# Tracing antibody substitutions against diaminopimelate epimerase

The target was diaminopimelate epimerase from the Brucella/Ochrobactrum group, or possibly one domain of it. The site examined combined a helical stretch with neighboring strands and loops.

Target sequence: MAVTLLHGTGNLICDGVDVGGVEFSIASPEDGPDVTRRGKVWGNKAAVAAAMNATKTELAVPESGGLLLLDIQEQDRDGGALFTVLQPATV

Starting antibody Fv: VH: QVQLVQSGAEVKKPGASVKVSCKASGYISRYLNIHWVRQAPGQRLEWMGWINPYSGETRYSQKFQDRVTITRDTSTTTAYMELSSLRSEDTAVYYCALGRKLSPGSNLKIWGQGTMVTVSS VL: DIVMTQSPDSLAVSLGERATINCKSSQSLFDSDKDKNYVAWYQQKPGQPPNLLIYWGSIRQSGVPDRFSGSGSGTDFTLTISSLQAEDVAVYYCHQTYSEPYTFGGGTKVEIK

Predicted starting complex, target first:
């Protein structure tokens, strides 16, 4: 199965508050029945902690100019927050 | 912003039951739990249990396990806490609170306004 | 159950002075795998629900003023208000989320001297 990787830096918005910049990686399946995008944010401990404690988390991705609504799941062994992308958040 | 709105104050007699509702407004992820916490007048907060409103999974404090039932209605994003066999020492403010589904480490970030339950003869 | 013991029970501090609240747990709250202390601090004003201030030992909740800080590790934790303001008059609770039942401290009432 082929996936498209998007990675870079963006800003986390937790419960409507910009909590800072993070590194991110998002894997998007290119074909098949499951189009769920999955990813990780890391690199800014305070921002990741805020996401792990938030009720609503969005990622501002500069290249796309939009917000991605993240369903934050758990923290991995390296301290990054794992997520699925639910769908574009309304502005 | 998610808000938690609880049902109104209750006055009950010993031996009765009370059912308090907690309605969430706004988006609720499947990775969020609704906790129930009570506070008797002048006393510390006391954790009672939680429910995941998506899955229906529950956990109860052993102290309350025999008398408390936590349920939810997925269509209205509402949790309920029912406490049976009420005694005067159950007089307290009952809070619902929202936190991430983490074990360990769930912090109670958003709180309902509280529901006063008074148990008196 | 993990017992959370706060001290002092009440504290009177002049405006602009430092307030220090201590909390001791009956067992370690430190998770070496996640590098976290599973303690939170809440502020509660009369007639209001608790309000989260500090989580996982030392992380300030968004919107909480910089004068609030959490420190400590293992079994001994401290909430510090570096310069007490009038709006900080409240009862403060520590809370552990290490193991169920998730217990609270007895509270510390902070007043202006």
């Amino acid at each position: 199965m082929a996936v498209t990787l998007l990675h870079g830096t963006g800003n986390l918005i937790c419960d409507g508050v910009d909590v800072g910049g993070v590194e991110f990686s998002i894997a998007s399946p290119e074909d098949g029945p499951d189009v769920t995008r999955r990813g990780k944010v890391w690199g800014n401990k305070a921002a990741v902690a805020a996401a792990m404690n938030a009720t609503k988390t969005e990622l501002a991705v500069p290249e796309s100019g939009g917000l991605l609504l993240l369903d934050i799941q758990e923290q991995d062994r390296d301290g990054g927050a794992l997520f699925t992308v639910l769908q574009p958040a309304t502005v | 912003q998610v808000q938690l709105v609880q049902s109104g104050a209750e006055v009950k007699k010993p031996g009765a039951s009370v059912k308090v509702s907690c309605k969430a407004s706004g988006y609720i992820s499947r990775y969020l739990n609704i906790h129930w916490v009570r506070q008797a007048p002048g006393q510390r907060l006391e954790w009672m249990g939680w429910i995941n409103p998506y899955s229906g999974e529950t956990r109860y404090s052993q102290k309350f396990q025999d008398r408390v039932t936590i349920t939810r209605d997925t269509s209205t994003t509402t949790a309920y806490m029912e406490l049976s066999s009420l005694r005067s020492e159950d007089t307290a403010v009952y809070y619902c609170a929202l936190g991430r589904k983490l074990s360990p480490g769930s912090n109670l970030k958003i709180w309902g306004q509280g529901t006063m339950v008074t148990v008196s003869s | 159950d993990i017992v959370m013991t706060q001290s002092p029970d009440s504290l009177a501090v002049s405006l602009g002075e430092r307030a220090t609240i201590n909390c001791k747990s009956s067992q370690s709250l430190f998770d070496s795998d996640k590098d976290k202390n599973y303690v939170a601090w809440y502020q509660q004003k009369p007639g209001q629900p608790p309000n989260l201030l500090i989580y996982w030992g030392s992380i300030r909740q968004s919107g909480v003023p910089d004068r609030f800080s959490g420190s400590g590790s293992g079994t001994d934790f401290t909430l510090t208000i570096s310069s007490l303001q009038a709006e900080d008059v409240a009862v403060y609770y520590c809370h552990q989320t290490y193991s169920e039942p998730y217990t609270f401290g007895g509270g510390t009432k902070v007043e202006i001297k």

Heavy- and light-chain residues carry the prefixes H: and L:, target residues carry none, and numbering is sequential along each chain. All structures and binding effects came from computation, not measurement. Each mutant was built on and compared with the current lead, initially the starting Fv.

## H:S29D and H:K109R

These substitutions put an acid in CDR-H1 and exchanged basic residues in CDR-H3. The starting Fv could not be placed reliably on the target, so its contacts were unknown. The mutant was predicted to bind worse, and its own placement was too uncertain to show why.

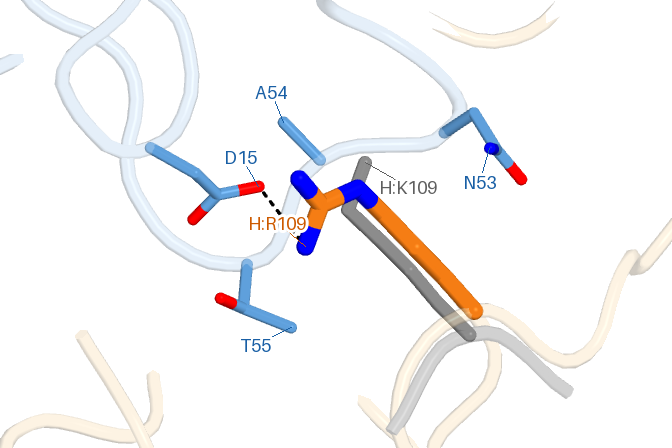
H:K109R is shown with the old side chain gray, the new one orange, and target residues D15, N53, A54 and T55 blue. The close-ups each come from a single predicted structure, whose polar contacts are dashed; the text counts only contacts that most of the models share.

## H:L32H and H:K109R

The same arginine was paired with a more polar residue at H:32, again with no known contacts beforehand. Computed binding went down. No dependable pose emerged, and H:K109R, never tested alone, could not take the blame.

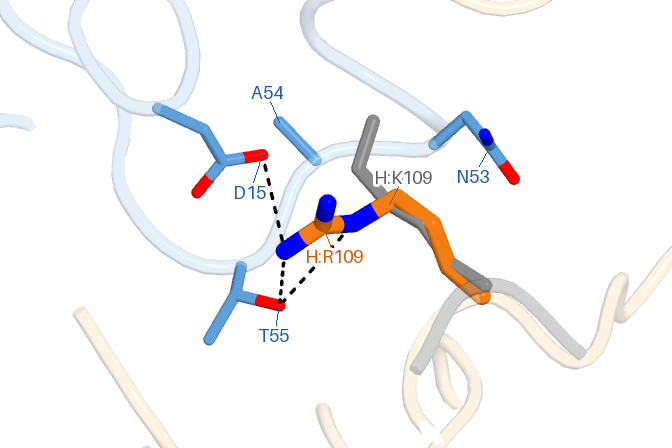
H:K109R appears beside D15, N53, A54 and T55.

## H:R100F and L:I59L

An aromatic ring replaced a CDR-H3 charge, and a CDR-L2 isoleucine became leucine; neither original residue had known partners. This mutant scored below the starting Fv, with no trustworthy structure to explain it.

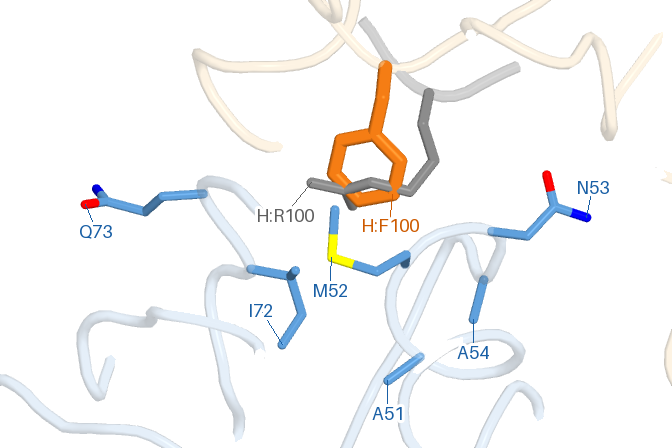
H:R100F is drawn with M52, N53, I72 and Q73.

## H:I28R and L:Y102L

Arginine entered CDR-H1 and leucine entered CDR-L3, both at positions with unknown contacts. The pair was predicted to strengthen binding and became the current lead.

A credible pose now appeared. H:R28 lay against L86 and hydrogen-bonded to the Q87 backbone, while L:L102 made no lasting contact. Arginine's long stem and polar tip may have anchored the loop, though an indirect contribution from L:Y102L remained possible.

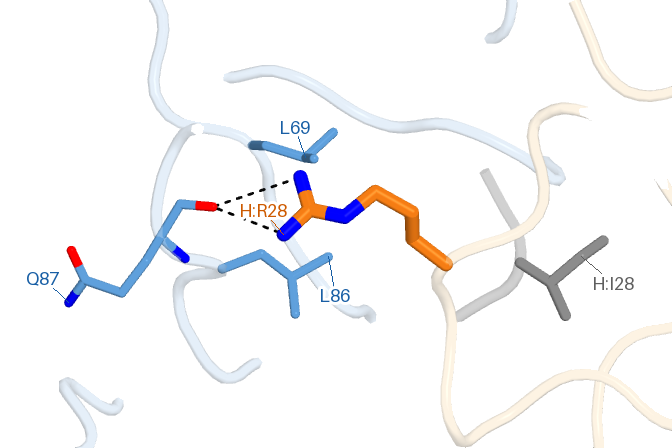
An overlay shows H:I28R near L69, L86 and Q87.

## H:Y31R and H:K109N

H:Y31 had rested against D71 and Q73, while H:K109 had formed a salt bridge with D15 and a hydrogen bond to the N53 backbone. With both replaced, computed binding went up, and the substitutions were carried forward.

H:R31 kept the tyrosine's partners and added a salt bridge to D71. H:N109 gave up D15, retained the backbone bond and packed against T55. Elsewhere, H:Y27 gained T55, K56 and L69, while the H:S29–D71 and H:R30–T84 hydrogen bonds and H:R100's packing against M52 disappeared. Charge pairing and new packing plausibly outweighed the losses, but neither substitution was isolated.

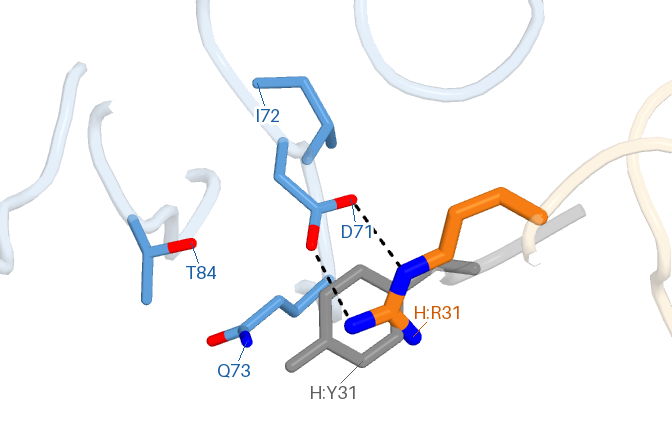
H:Y31R is shown among D71, I72, Q73 and T84.

## H:R31K and H:R100K

Two arginines became lysines. H:R31 had engaged D71 and Q73; H:R100 had hydrogen-bonded to the M52 and I72 backbones and lain against N53 and A54. The mutant scored below the current lead.

H:K31 preserved the salt bridge but lost the packing. H:K100 bonded to the A51, M52 and A54 backbones without reaching I72, and H:R30 lost a salt bridge to D71. Charge alone seemed insufficient: arginine's flat guanidinium group probably packed better and could link helix to strand.

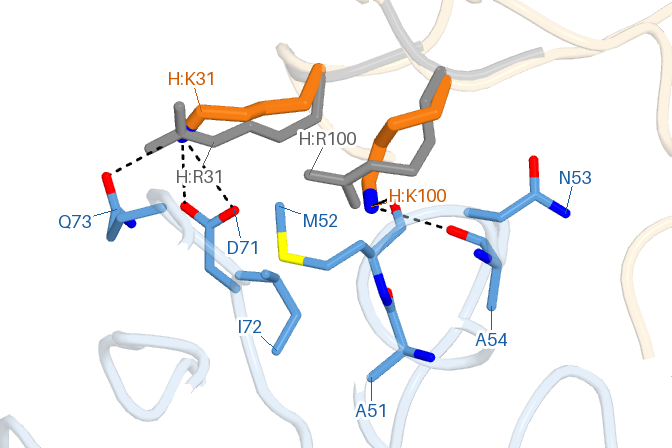
H:R31K and H:R100K appear with A51, M52, A54, D71 and I72.

## H:N109L and L:Y55E

Leucine replaced H:N109, which had contacted T55 and the N53 backbone, and glutamate replaced framework residue L:Y55, which had leaned on N53. Computed binding fell sharply. No reliable pose remained; losing a hydrogen-bonding amide, an aromatic surface or both may have disrupted the fit around N53.

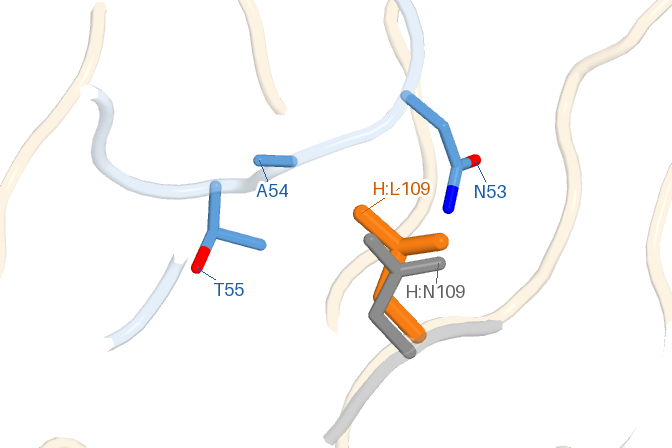
An overlay shows H:N109L beside N53, A54 and T55.

## H:L32R and H:R100K

H:L32, which had packed against T55, became arginine, and H:R100, the link between M52 and I72, became lysine. The mutant was predicted to bind far worse and could not be placed with confidence. Since an earlier mutant with H:K100 had kept a pose, suspicion fell on the bulky charge at H:32, although the backgrounds differed.

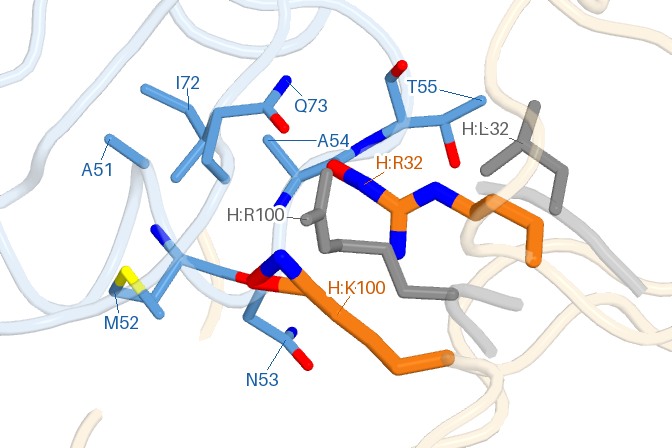
H:L32R and H:R100K are drawn with M52, N53, T55 and I72.

## L:Q61Y

This single CDR-L2 substitution removed a glutamine that had hydrogen-bonded to N53. It scored above the current lead and was kept.

L:Y61 both packed against D15 and hydrogen-bonded to it, as suits a ring tipped with a hydroxyl. H:V2 also gained K56, H:Y27 gained L86, and H:N109 added a hydrogen bond to N53. The tyrosine probably extended the interface while the heavy chain compensated at N53.

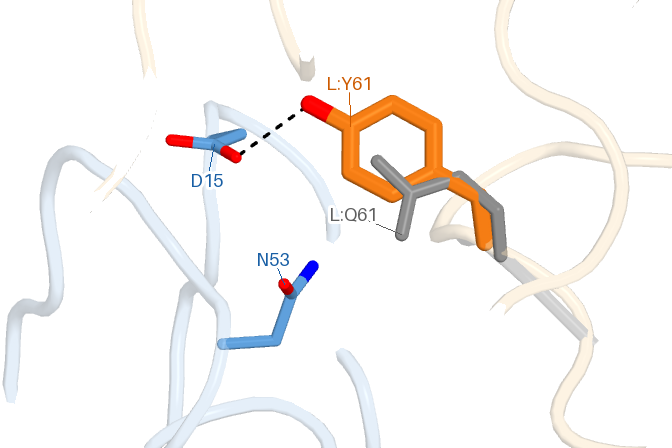
L:Q61Y is shown with D15 and N53.

## H:N107A and L:Y55K

Alanine and lysine replaced two partners of N53: H:N107 had supplied a hydrogen bond, and L:Y55 a packing surface. Together they were predicted to weaken binding greatly. The pose became uncertain, perhaps because N53 lost support from both chains at once.

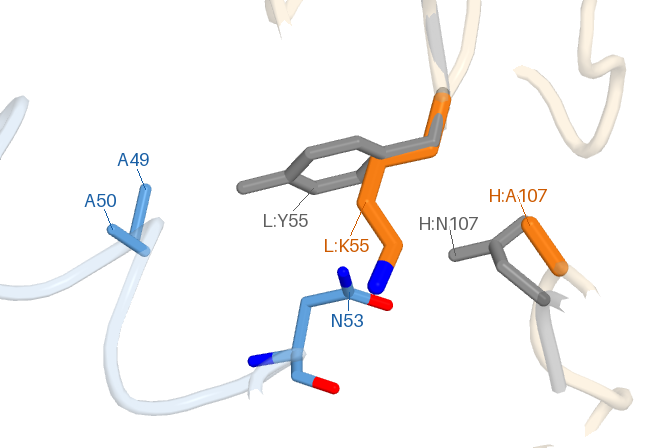
An overlay shows H:N107A and L:Y55K near A49, A50 and N53.

## L:Y55F and L:S99D

Here L:Y55, lying against N53, lost only its hydroxyl, and L:S99, which had no persistent target contact, became aspartate. The mutant was predicted to bind better and became the current lead.

L:F55 still packed against N53, and L:D99 found no steady partner. H:R31 gained a hydrogen bond to the I72 backbone, and L:I59 settled against A49. Alongside the glutamate and lysine mutants, this suggested that the ring mattered at L:55, although either substitution could have produced the gain.

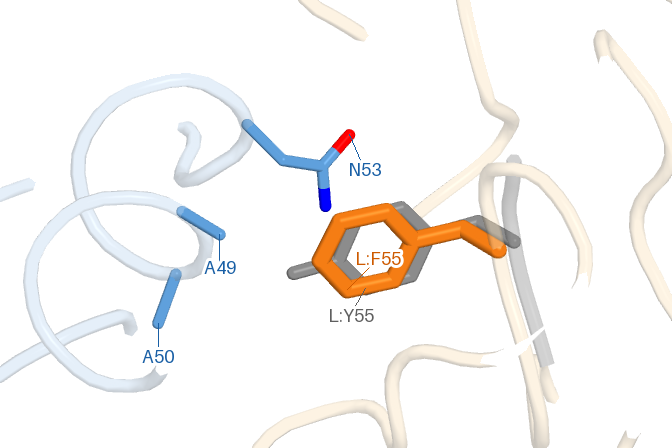
L:Y55F appears beside A49, A50 and N53.

## H:L102Q

Glutamine replaced a CDR-H3 leucine that had only grazed M52. Computed binding was essentially unchanged, so the current lead stayed. H:Q102 merely brushed M52 and N53, suggesting a tolerant position at the rim.

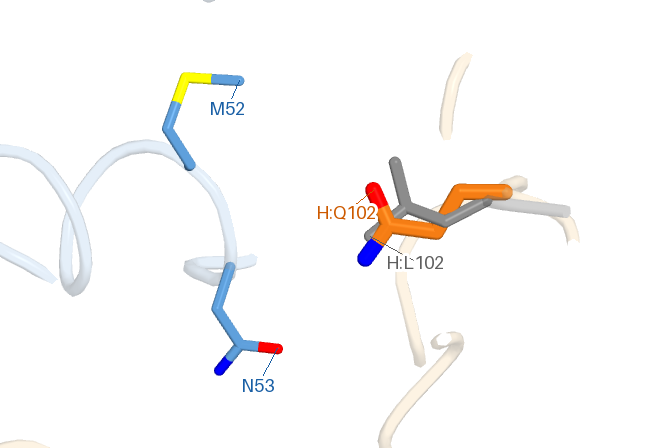
H:L102Q is drawn with M52 and N53.

## H:G99A and H:L102Q

The same glutamine was combined with an added methyl group at H:99. H:G99 had made marginal contact with T55, as H:L102 had with M52. The mutant scored about level with the current lead and was not adopted.

H:A99 still only skimmed T55, while H:Q102 hydrogen-bonded to the M52 backbone. H:R100 gained a bond to the Q73 backbone but stopped packing against A54. New hydrogen bonds may have offered little because they replaced bonds to water.

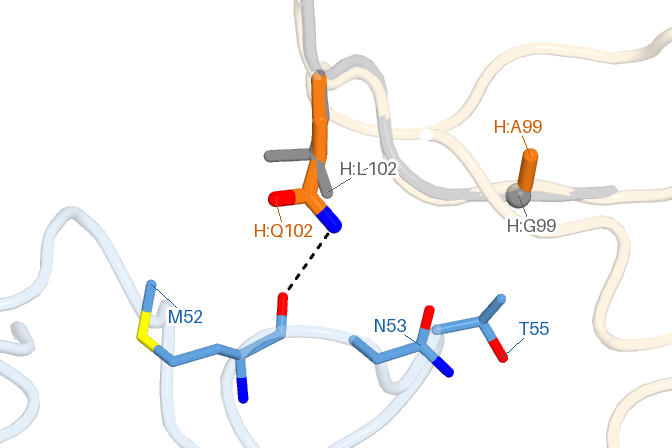
H:G99A and H:L102Q appear with M52, N53 and T55.

## H:R100Y

Tyrosine replaced the arginine that had bonded to the M52 and I72 backbones and packed against N53 and A54. Computed binding dropped steeply, and no convincing pose survived. This single substitution isolated the importance of H:R100: a rigid phenol presumably could not reproduce its flexible reach and multiple hydrogen-bond donors.

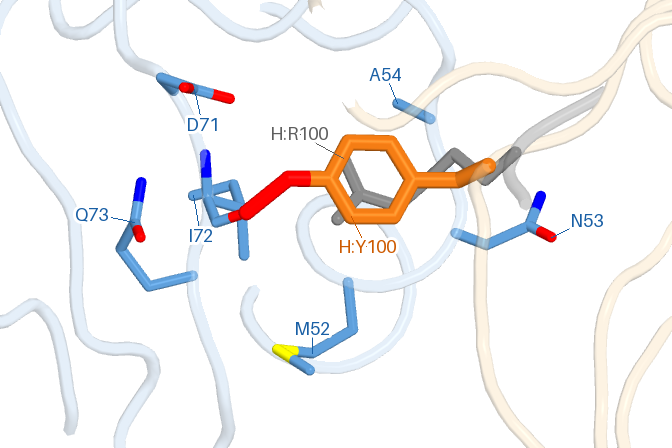
H:R100Y is shown among M52, N53, A54, D71 and I72.

## H:R100Y and L:K36S

Tyrosine again replaced the arginine bridging M52 and I72, while serine replaced L:K36, a CDR-L1 residue without stable target contacts. The mutant scored far below the current lead. Its placement was again unresolved, and the light-chain substitution evidently offered no rescue.

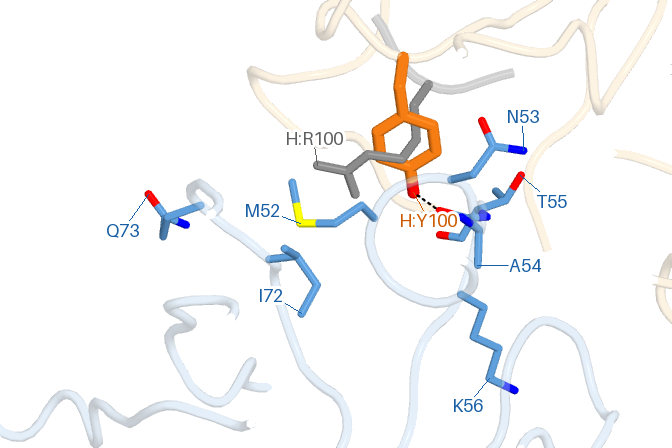
H:R100Y is drawn with M52, N53, T55, K56 and I72.

## H:Y27W and H:N107L

H:Y27, nestled among T55, K56, L69 and L86, became tryptophan, and H:N107, hydrogen-bonded to N53, became leucine. The pair was predicted to weaken binding severely, leaving no dependable pose. The larger ring may have crowded its neighbors, or the lost amide may have mattered, as suspected with H:N107A.

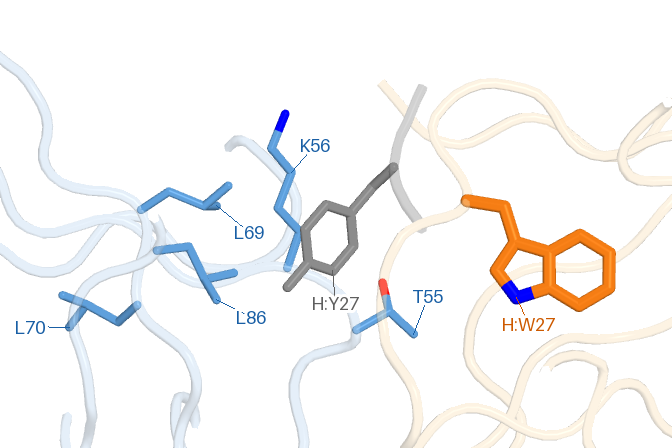
An overlay shows H:Y27W among T55, K56, L69 and L86.

## The resulting design and the target's preferences

The best design was the mutant that introduced L:Y55F and L:S99D, carrying forward H:I28R, L:Y102L, H:Y31R, H:K109N and L:Q61Y. It was predicted to bind far better than the starting Fv, with a confidently modelled interface.

Final sequence: VH: QVQLVQSGAEVKKPGASVKVSCKASGYRSRRLNIHWVRQAPGQRLEWMGWINPYSGETRYSQKFQDRVTITRDTSTTTAYMELSSLRSEDTAVYYCALGRKLSPGSNLNIWGQGTMVTVSS VL: DIVMTQSPDSLAVSLGERATINCKSSQSLFDSDKDKNYVAWYQQKPGQPPNLLIFWGSIRYSGVPDRFSGSGSGTDFTLTISSLQAEDVAVYYCHQTYDEPLTFGGGTKVEIK

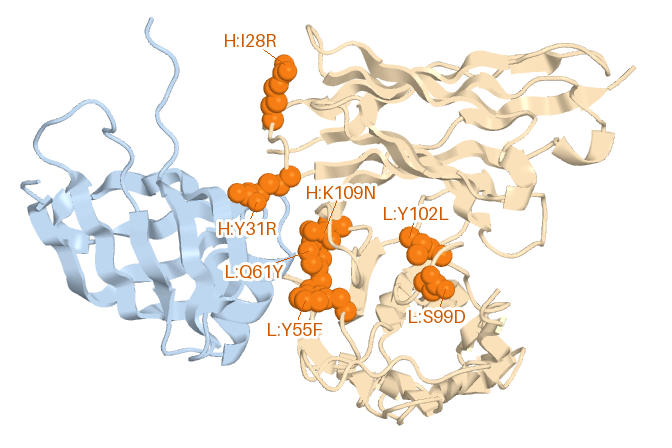
The whole complex shows the target in pale blue, the binder in pale orange, and side chains that differ from the start as orange spheres.

The predictions favored arginine at H:100 to link the M52 and I72 backbones, and at H:31 to pair with D71. Around N53, they favored hydrogen-bonding amides at H:107 and H:109, plus aromatic packing from L:F55 and L:W56. T55 was surrounded by H:Y27, H:L32, H:L98 and H:I110, suggesting a preference for uncharged, largely hydrophobic neighbors. Tyrosine at L:61 suited D15, beside L:S62's contacts with C14 and V17. H:R28 arrived with the first credible pose but was not among the final contacts.

The clearest thing to avoid was replacing H:R100, particularly with tyrosine. Paired substitutions also argued, less directly, against charges at H:32 or L:55, nonpolar residues at H:107 or H:109, lysine at H:31 and tryptophan at H:27. The predictions tolerated modest changes at H:99 and H:102, but favored preserving the arginine bridge and the amides and rings around N53.